# Nanobody variants against a PIN domain-containing protein

The target is a PIN domain-containing protein from Bacteroidota.

Target sequence: MAKGYLIDTSAVIKYLNGTFPEKSLERLDRILDKESIVSFITEIELQVWNPPNAQDIEIYLQFIMGSTVLGIEESIIQETIRIRKNYNLKLPDALIAATAMVYKLTLVADNDKDFLRVPSLKYLNPKEV

Starting nanobody: EVQLVESGGGLVQPGGSLRLSCAASGFSIKSHLMSWVRQAPGKGLEWIGRITTSGRTFYNPSLKSLVTISRDNSKNTLYLQMNSLRAEDTATYYCATLSGDGEFGGMAYWGQGTTVTVSS

Predicted starting complex, target first:
Amino acid sequence: MAKGYLIDTSAVIKYLNGTFPEKSLERLDRILDKESIVSFITEIELQVWNPPNAQDIEIYLQFIMGSTVLGIEESIIQETIRIRKNYNLKLPDALIAATAMVYKLTLVADNDKDFLRVPSLKYLNPKEV
Amino acid sequence: EVQLVESGGGLVQPGGSLRLSCAASGFSIKSHLMSWVRQAPGKGLEWIGRITTSGRTFYNPSLKSLVTISRDNSKNTLYLQMNSLRAEDTATYYCATLSGDGEFGGMAYWGQGTTVTVSS
Repeated sequence: MAKGYLIDTSAVIKYLNGTFPEKSLERLDRILDKESIVSFITEIELQVWNPPNAQDIEIYLQFIMGSTVLGIEESIIQETIRIRKNYNLKLPDALIAATAMVYKLTLVADNDKDFLRVPSLKYLNPKEV
Repeated sequence: EVQLVESGGGLVQPGGSLRLSCAASGFSIKSHLMSWVRQAPGKGLEWIGRITTSGRTFYNPSLKSLVTISRDNSKNTLYLQMNSLRAEDTATYYCATLSGDGEFGGMAYWGQGTTVTVSS
């Protein structure tokens, strides 16, 4: 069974900054020990955001360099369009969700309001038991 | 009470190596992101690196070839291995916690530091 996880931007930030609860950090540790997969959206967002602690920028860059970064494809574009039309997610979230669905990955994120609205998306919130 | 105590500093010759220790008490380092920073005399703080709860390490690129961060969870101790030391590595070295638990968000707790002097 092919399994894998696509890690959303906010989940990456919370993991790297330690702002998730201990059990959530442990769950992410196990996921990331096997493979670190992110969208090109996360690659962009981690580098655009100005963290309060300037050295965090370097940590995000090193995390990206150690990760598999999934790019844009026509199938992702088509799935993004469908998600935007049917569930009204913002474009970055729709792109990330579409990427997870096209690659048959479980999306790891801390945004239940938006991602639980996408019924065919495999979704894991690290905070949920 | 949360406490971080650095040790292992001292006088070392250029080209030498040194391992610093940071003994933690009052919390478990396995559950916290830990950092090393240093401050050379008359300079600002310089970040050295961070170790995550899984043991992933991240380094200041200018120091990456010279330092290694590790830990021993059973001893609740963080380590900094430094090699090929130069005069500009003379500084007070601190460990710090970075945590998502309550008041430890960011670098909430610091040790008193241990001083490394690189001199012939």

Every structure and outcome here is a computed prediction, not a measurement.

## Design 1: T53R

Binder T53 (numbered sequentially along the chain) lies in CDR2 and has no assignable contacts, because the starting nanobody has no reliable placement on the target. With arginine, the ranking is essentially unchanged. Placement stays uncertain, and the start remains the running best.

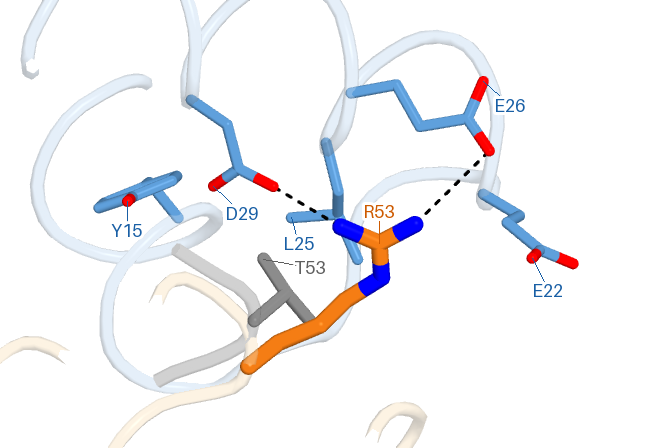
T53R, with the old side chain in gray, the new one in orange, and target Y15, E22, L25, E26 and D29 in blue. Throughout, dashed lines are the polar contacts of just the one model drawn; the text counts only contacts that most of the models share.

## Design 2: R56I

Binder R56, also in CDR2 and without known partners, becomes a branched, hydrophobic isoleucine. The design ranks worse. No trustworthy pose emerges to explain why.

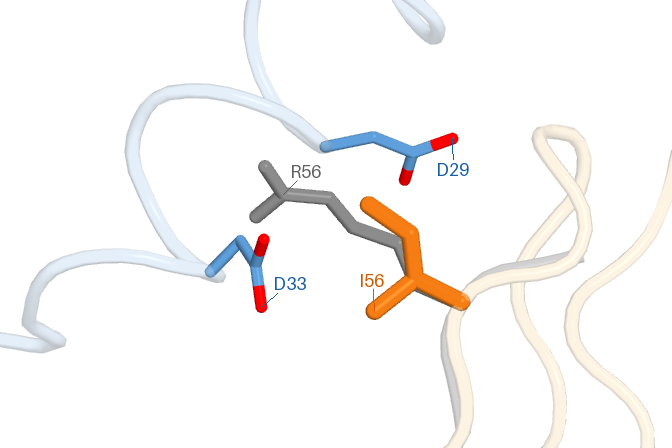
R56I near target D29 and D33, with the old binder overlaid on the new pose.

## Design 3: R56Y

An aromatic tyrosine replaces the same binder arginine. This ranks worse than the running best, and its docking is unresolved.

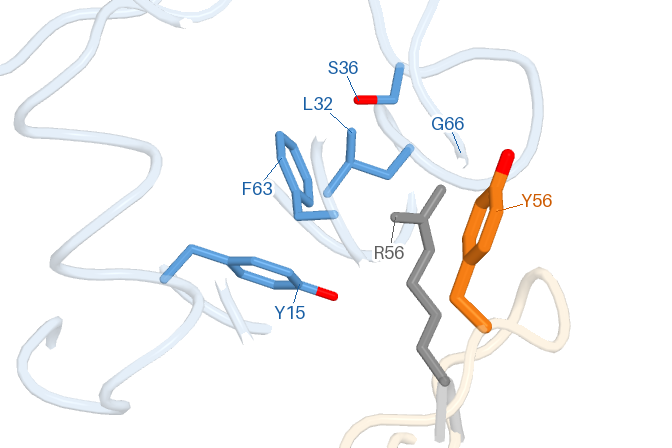
R56Y with target Y15, L32, S36, F63 and G66.

## Design 4: R56S

Serine puts a small polar group at binder position 56. The result ranks worse, with no dependable contacts to interpret.

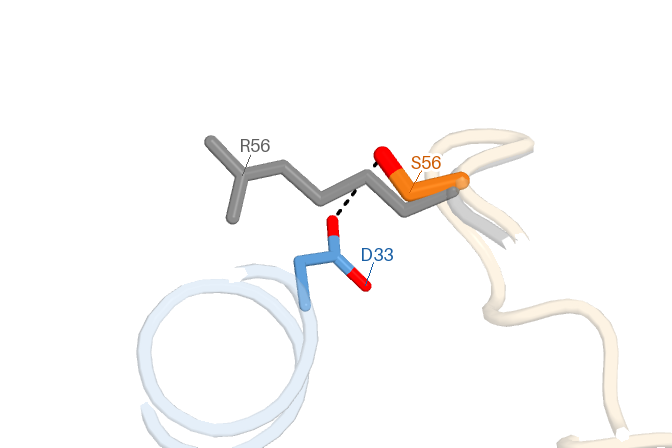
R56S near target D33, with the old binder overlaid on the new pose.

## Design 5: L98W

Binder L98, in CDR3 and with no established contacts, grows into tryptophan. The mutation ranks worse. The complex remains too uncertain to suggest a cause.

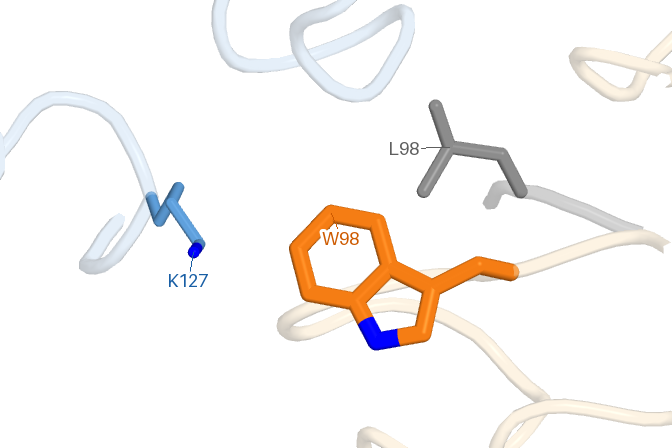
L98W near target K127, with the old binder overlaid on the new pose.

## Design 6: S54K

In CDR2, binder S54, whose partners are undefined, becomes a long, positively charged lysine. It ranks worse than the running best. The position may tolerate bulk poorly, though no settled pose shows this.

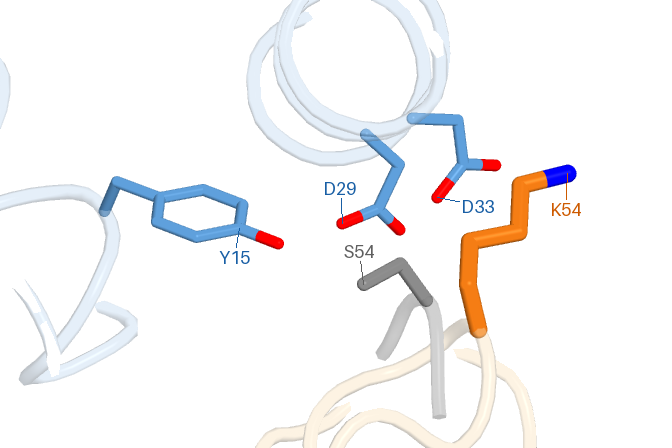
S54K with target Y15, D29 and D33.

## Design 7: R56H

Histidine exchanges binder R56 for a shorter, mostly neutral ring. The design ranks worse and is still not reliably placed. Since isoleucine, tyrosine and serine also fall behind, arginine's reach or charge may matter.

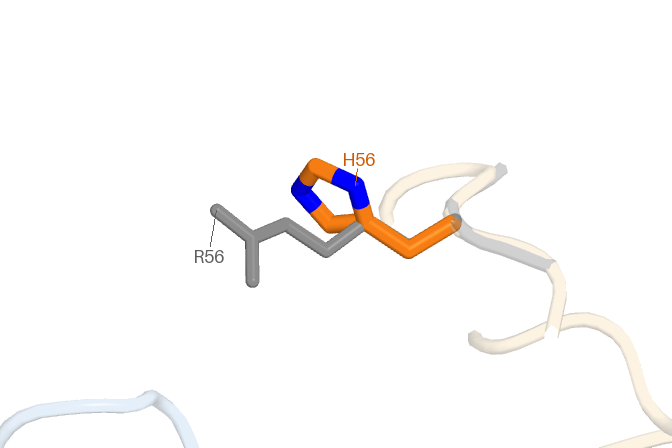
R56H, with the old binder overlaid on the new pose and no target residue close enough to draw.

## Design 8: T52R

Binder T52, in CDR2 and lacking defined contacts, becomes arginine. Against the running best, still the start, it ranks worse. The uncertain docking leaves the reason open.

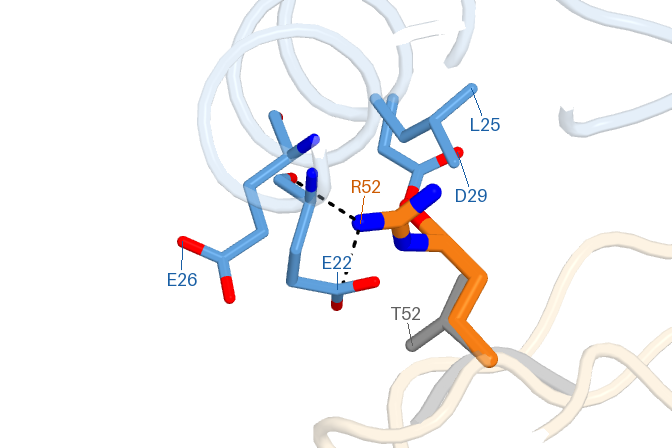
T52R near target E22, L25, E26 and D29, with the old binder overlaid on the new pose.

## Design 9: S54G

Glycine removes the side chain of binder S54, which has no assigned partner. The design ranks far better and becomes the running best.

The nanobody now docks convincingly, with the G54 backbone hydrogen-bonding to D29 on a target helix. Glycine probably lets CDR2 turn or approach in a way that serine and lysine hinder.

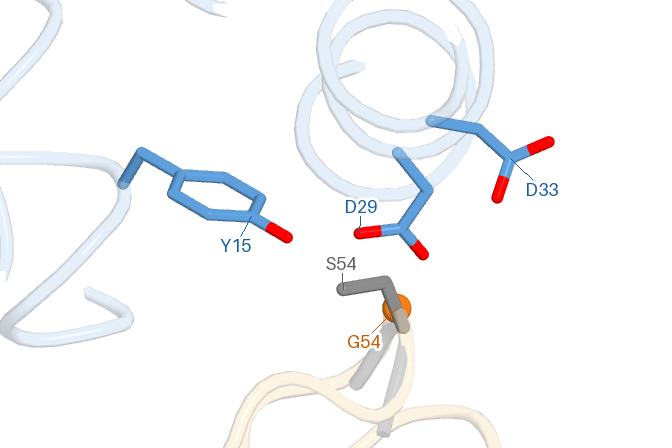
S54G with target Y15, D29 and D33.

## Design 10: G106Y

On the S54G background, tyrosine replaces binder G106, a CDR3 residue with no persistent target contact. This ranks better and is carried forward.

Y106 rests against target N17, N53 and D56 and hydrogen-bonds to N53 and D56. Binder W47 and R50 gain hydrogen bonds to target Q55, as does the binder E103 backbone to target T19. Tyrosine likely suits this polar patch by offering both a packing surface and a hydroxyl.

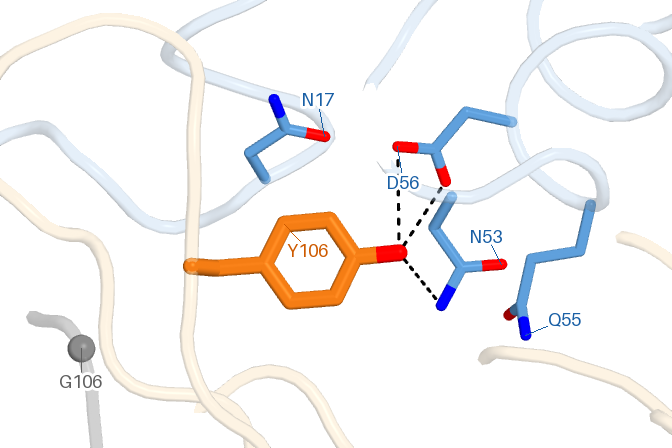
G106Y with target N17, N53, Q55 and D56, the old binder overlaid on the new pose.

## Design 11: E103W

Binder E103 in CDR3, whose backbone hydrogen-bonds to target T19, becomes tryptophan. The design ranks far worse.

W103 lies against target S10 and I13, and its backbone bonds to target N17. However, hydrogen bonds disappear from binder W47 and R50 to target Q55, and from binder T52 to target Y15. Accommodating the large ring may pull the wider interface out of register.

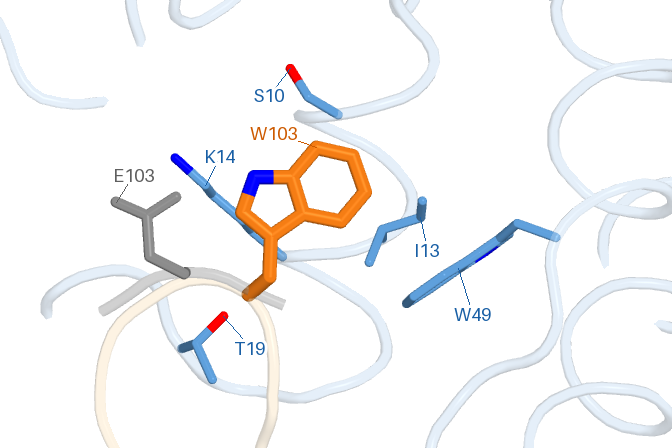
E103W with target S10, I13, K14, T19 and W49.

## Design 12: T53V

In the running best, binder T53 touches target L25 and hydrogen-bonds to target D29. Valine keeps its shape but swaps the hydroxyl for a methyl. It ranks far worse.

The nanobody loses its reliable placement, suggesting that a hydrogen-bond donor facing D29 is important. Arginine, which made little difference earlier, can also donate, though it was tested before there was a settled pose to lose.

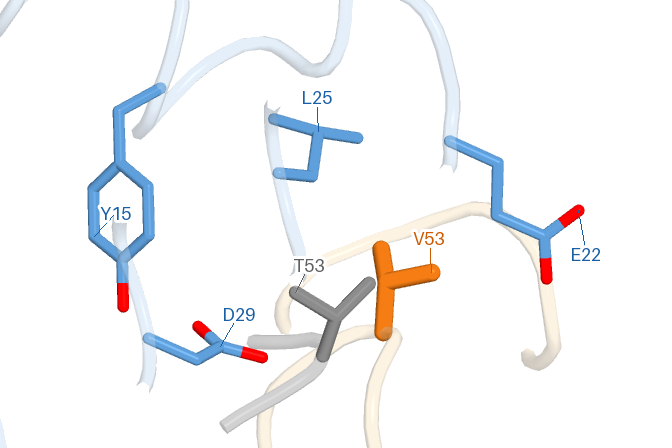
T53V with target Y15, E22, L25 and D29.

## Design 13: L33V

Binder L33 in CDR1, which sits against target L16, N17 and G18, is shortened to valine. Ranking better, this becomes the running best.

V33 keeps the contacts with target N17 and G18 but not L16. New hydrogen bonds join binder R50 to target N17, the binder G54 backbone to target Y15, and the binder G102 backbone to target K14, while binder T52 loses its bond to Y15. The smaller side chain plausibly lets neighbouring loops settle closer.

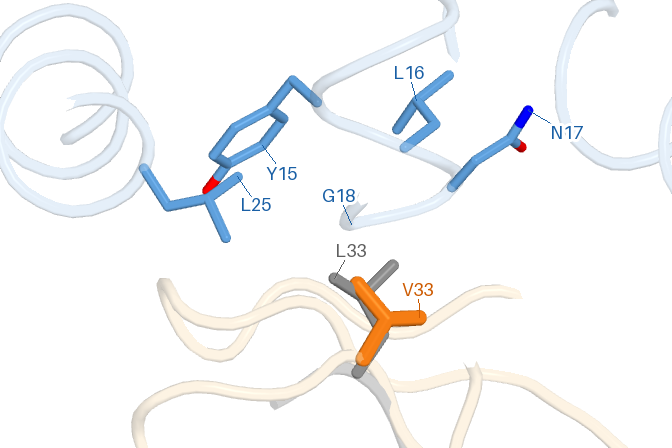
L33V with target Y15, L16, N17, G18 and L25.

## Design 14: G102A

The backbone of binder G102 in CDR3 hydrogen-bonds to target K14 and to the main chain of target T19. With alanine's added methyl, the design ranks worse.

A102 only grazes T19. Binder S31 loses its hydrogen bond to target E22, and binder F104 comes away from target S10 and K14. The loop probably needs glycine's compactness or backbone freedom.

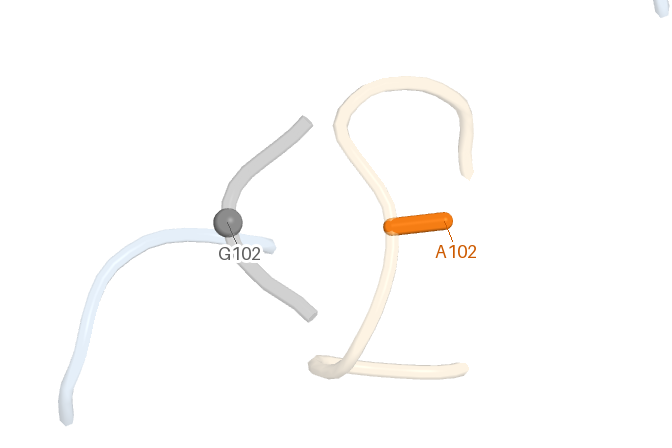
G102A, with the old binder overlaid on the new pose and no target residue close enough to draw.

## Design 15: E103S

Binder E103, still bonded through its backbone to target T19, becomes serine. The mutation ranks worse.

S103 hardly reaches T19. The binder G105 backbone gains a hydrogen bond to target N53, but binder G102 loses its bonds to target K14 and T19, and binder F104 leaves target S10. With both smaller and larger replacements behind, glutamate may support the loop's shape, although its backbone contact does not explain how.

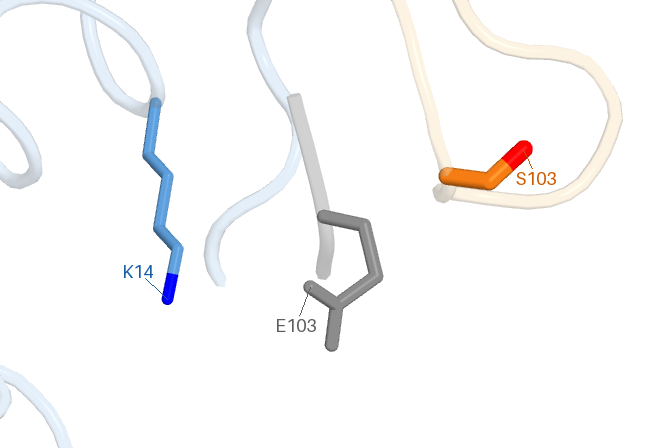
E103S with target K14.

## Design 16: F58Y

Binder F58 in CDR2 nestles among target L16, I59, Q62 and F63, and tyrosine adds a hydroxyl to its ring. The design ranks about level, so the running best keeps phenylalanine.

Y58 touches the same residues, and binder T52 regains its hydrogen bond to target Y15. The ring appears to be what this largely hydrophobic patch needs.

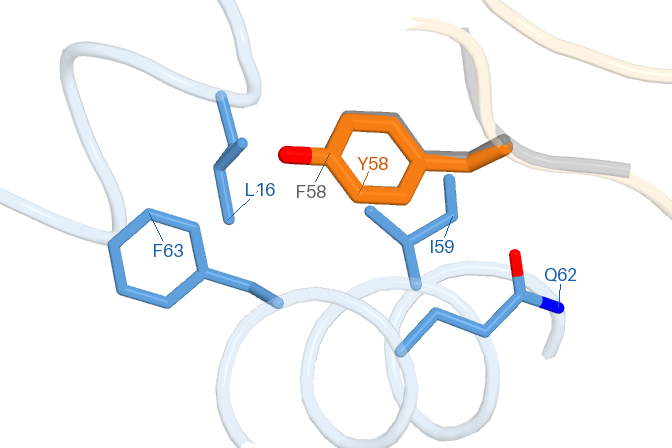
F58Y with target L16, I59, Q62 and F63.

## The overall best

Design 13, carrying L33V+S54G+G106Y, is the overall best. It ranks far better than the start, and its interface is predicted with confidence.

Final sequence: EVQLVESGGGLVQPGGSLRLSCAASGFSIKSHVMSWVRQAPGKGLEWIGRITTGGRTFYNPSLKSLVTISRDNSKNTLYLQMNSLRAEDTATYYCATLSGDGEFGYMAYWGQGTTVTVSS

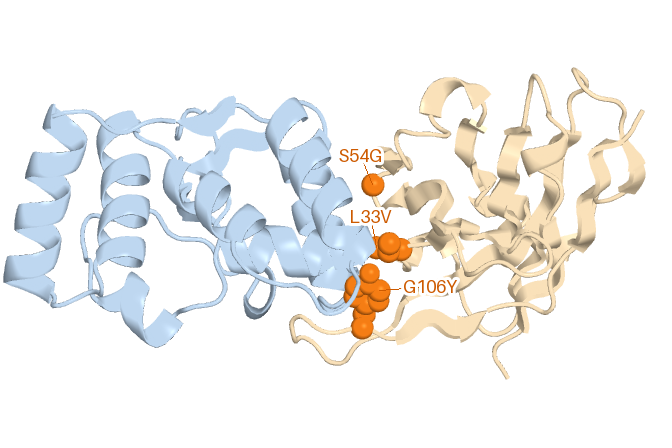
The whole final complex, with the target in pale blue, the binder in pale orange, and side chains that differ from the start as orange spheres.

## What this target wants from a binder

In CDR2, the predictions favor threonine at 53 and glycine at 54, both hydrogen-bonding to target D29, and an aromatic ring at 58 against target L16, I59 and F63. They also favor keeping binder R56, which reaches the backbone of target L32 in the final model. Binder W47 and R50 bond to target Q55, and R50 forms a salt bridge with target D56, though neither position was varied.

In CDR1, compact valine is preferred at 33, beside target N17 and G18. In CDR3, the models favor G102 and E103 for backbone bonds to target T19, and tyrosine at 106 against target N17, N53 and D56. Between them, the unvaried binder F104 covers target S10, I13 and K14.

The predictions argue most strongly against a nonpolar valine at binder position 53, a side chain at 54 and tryptophan at 103. They also disfavor alanine at 102 and serine at 103, as well as T52R, L98W and the tested replacements of R56 in the starting background.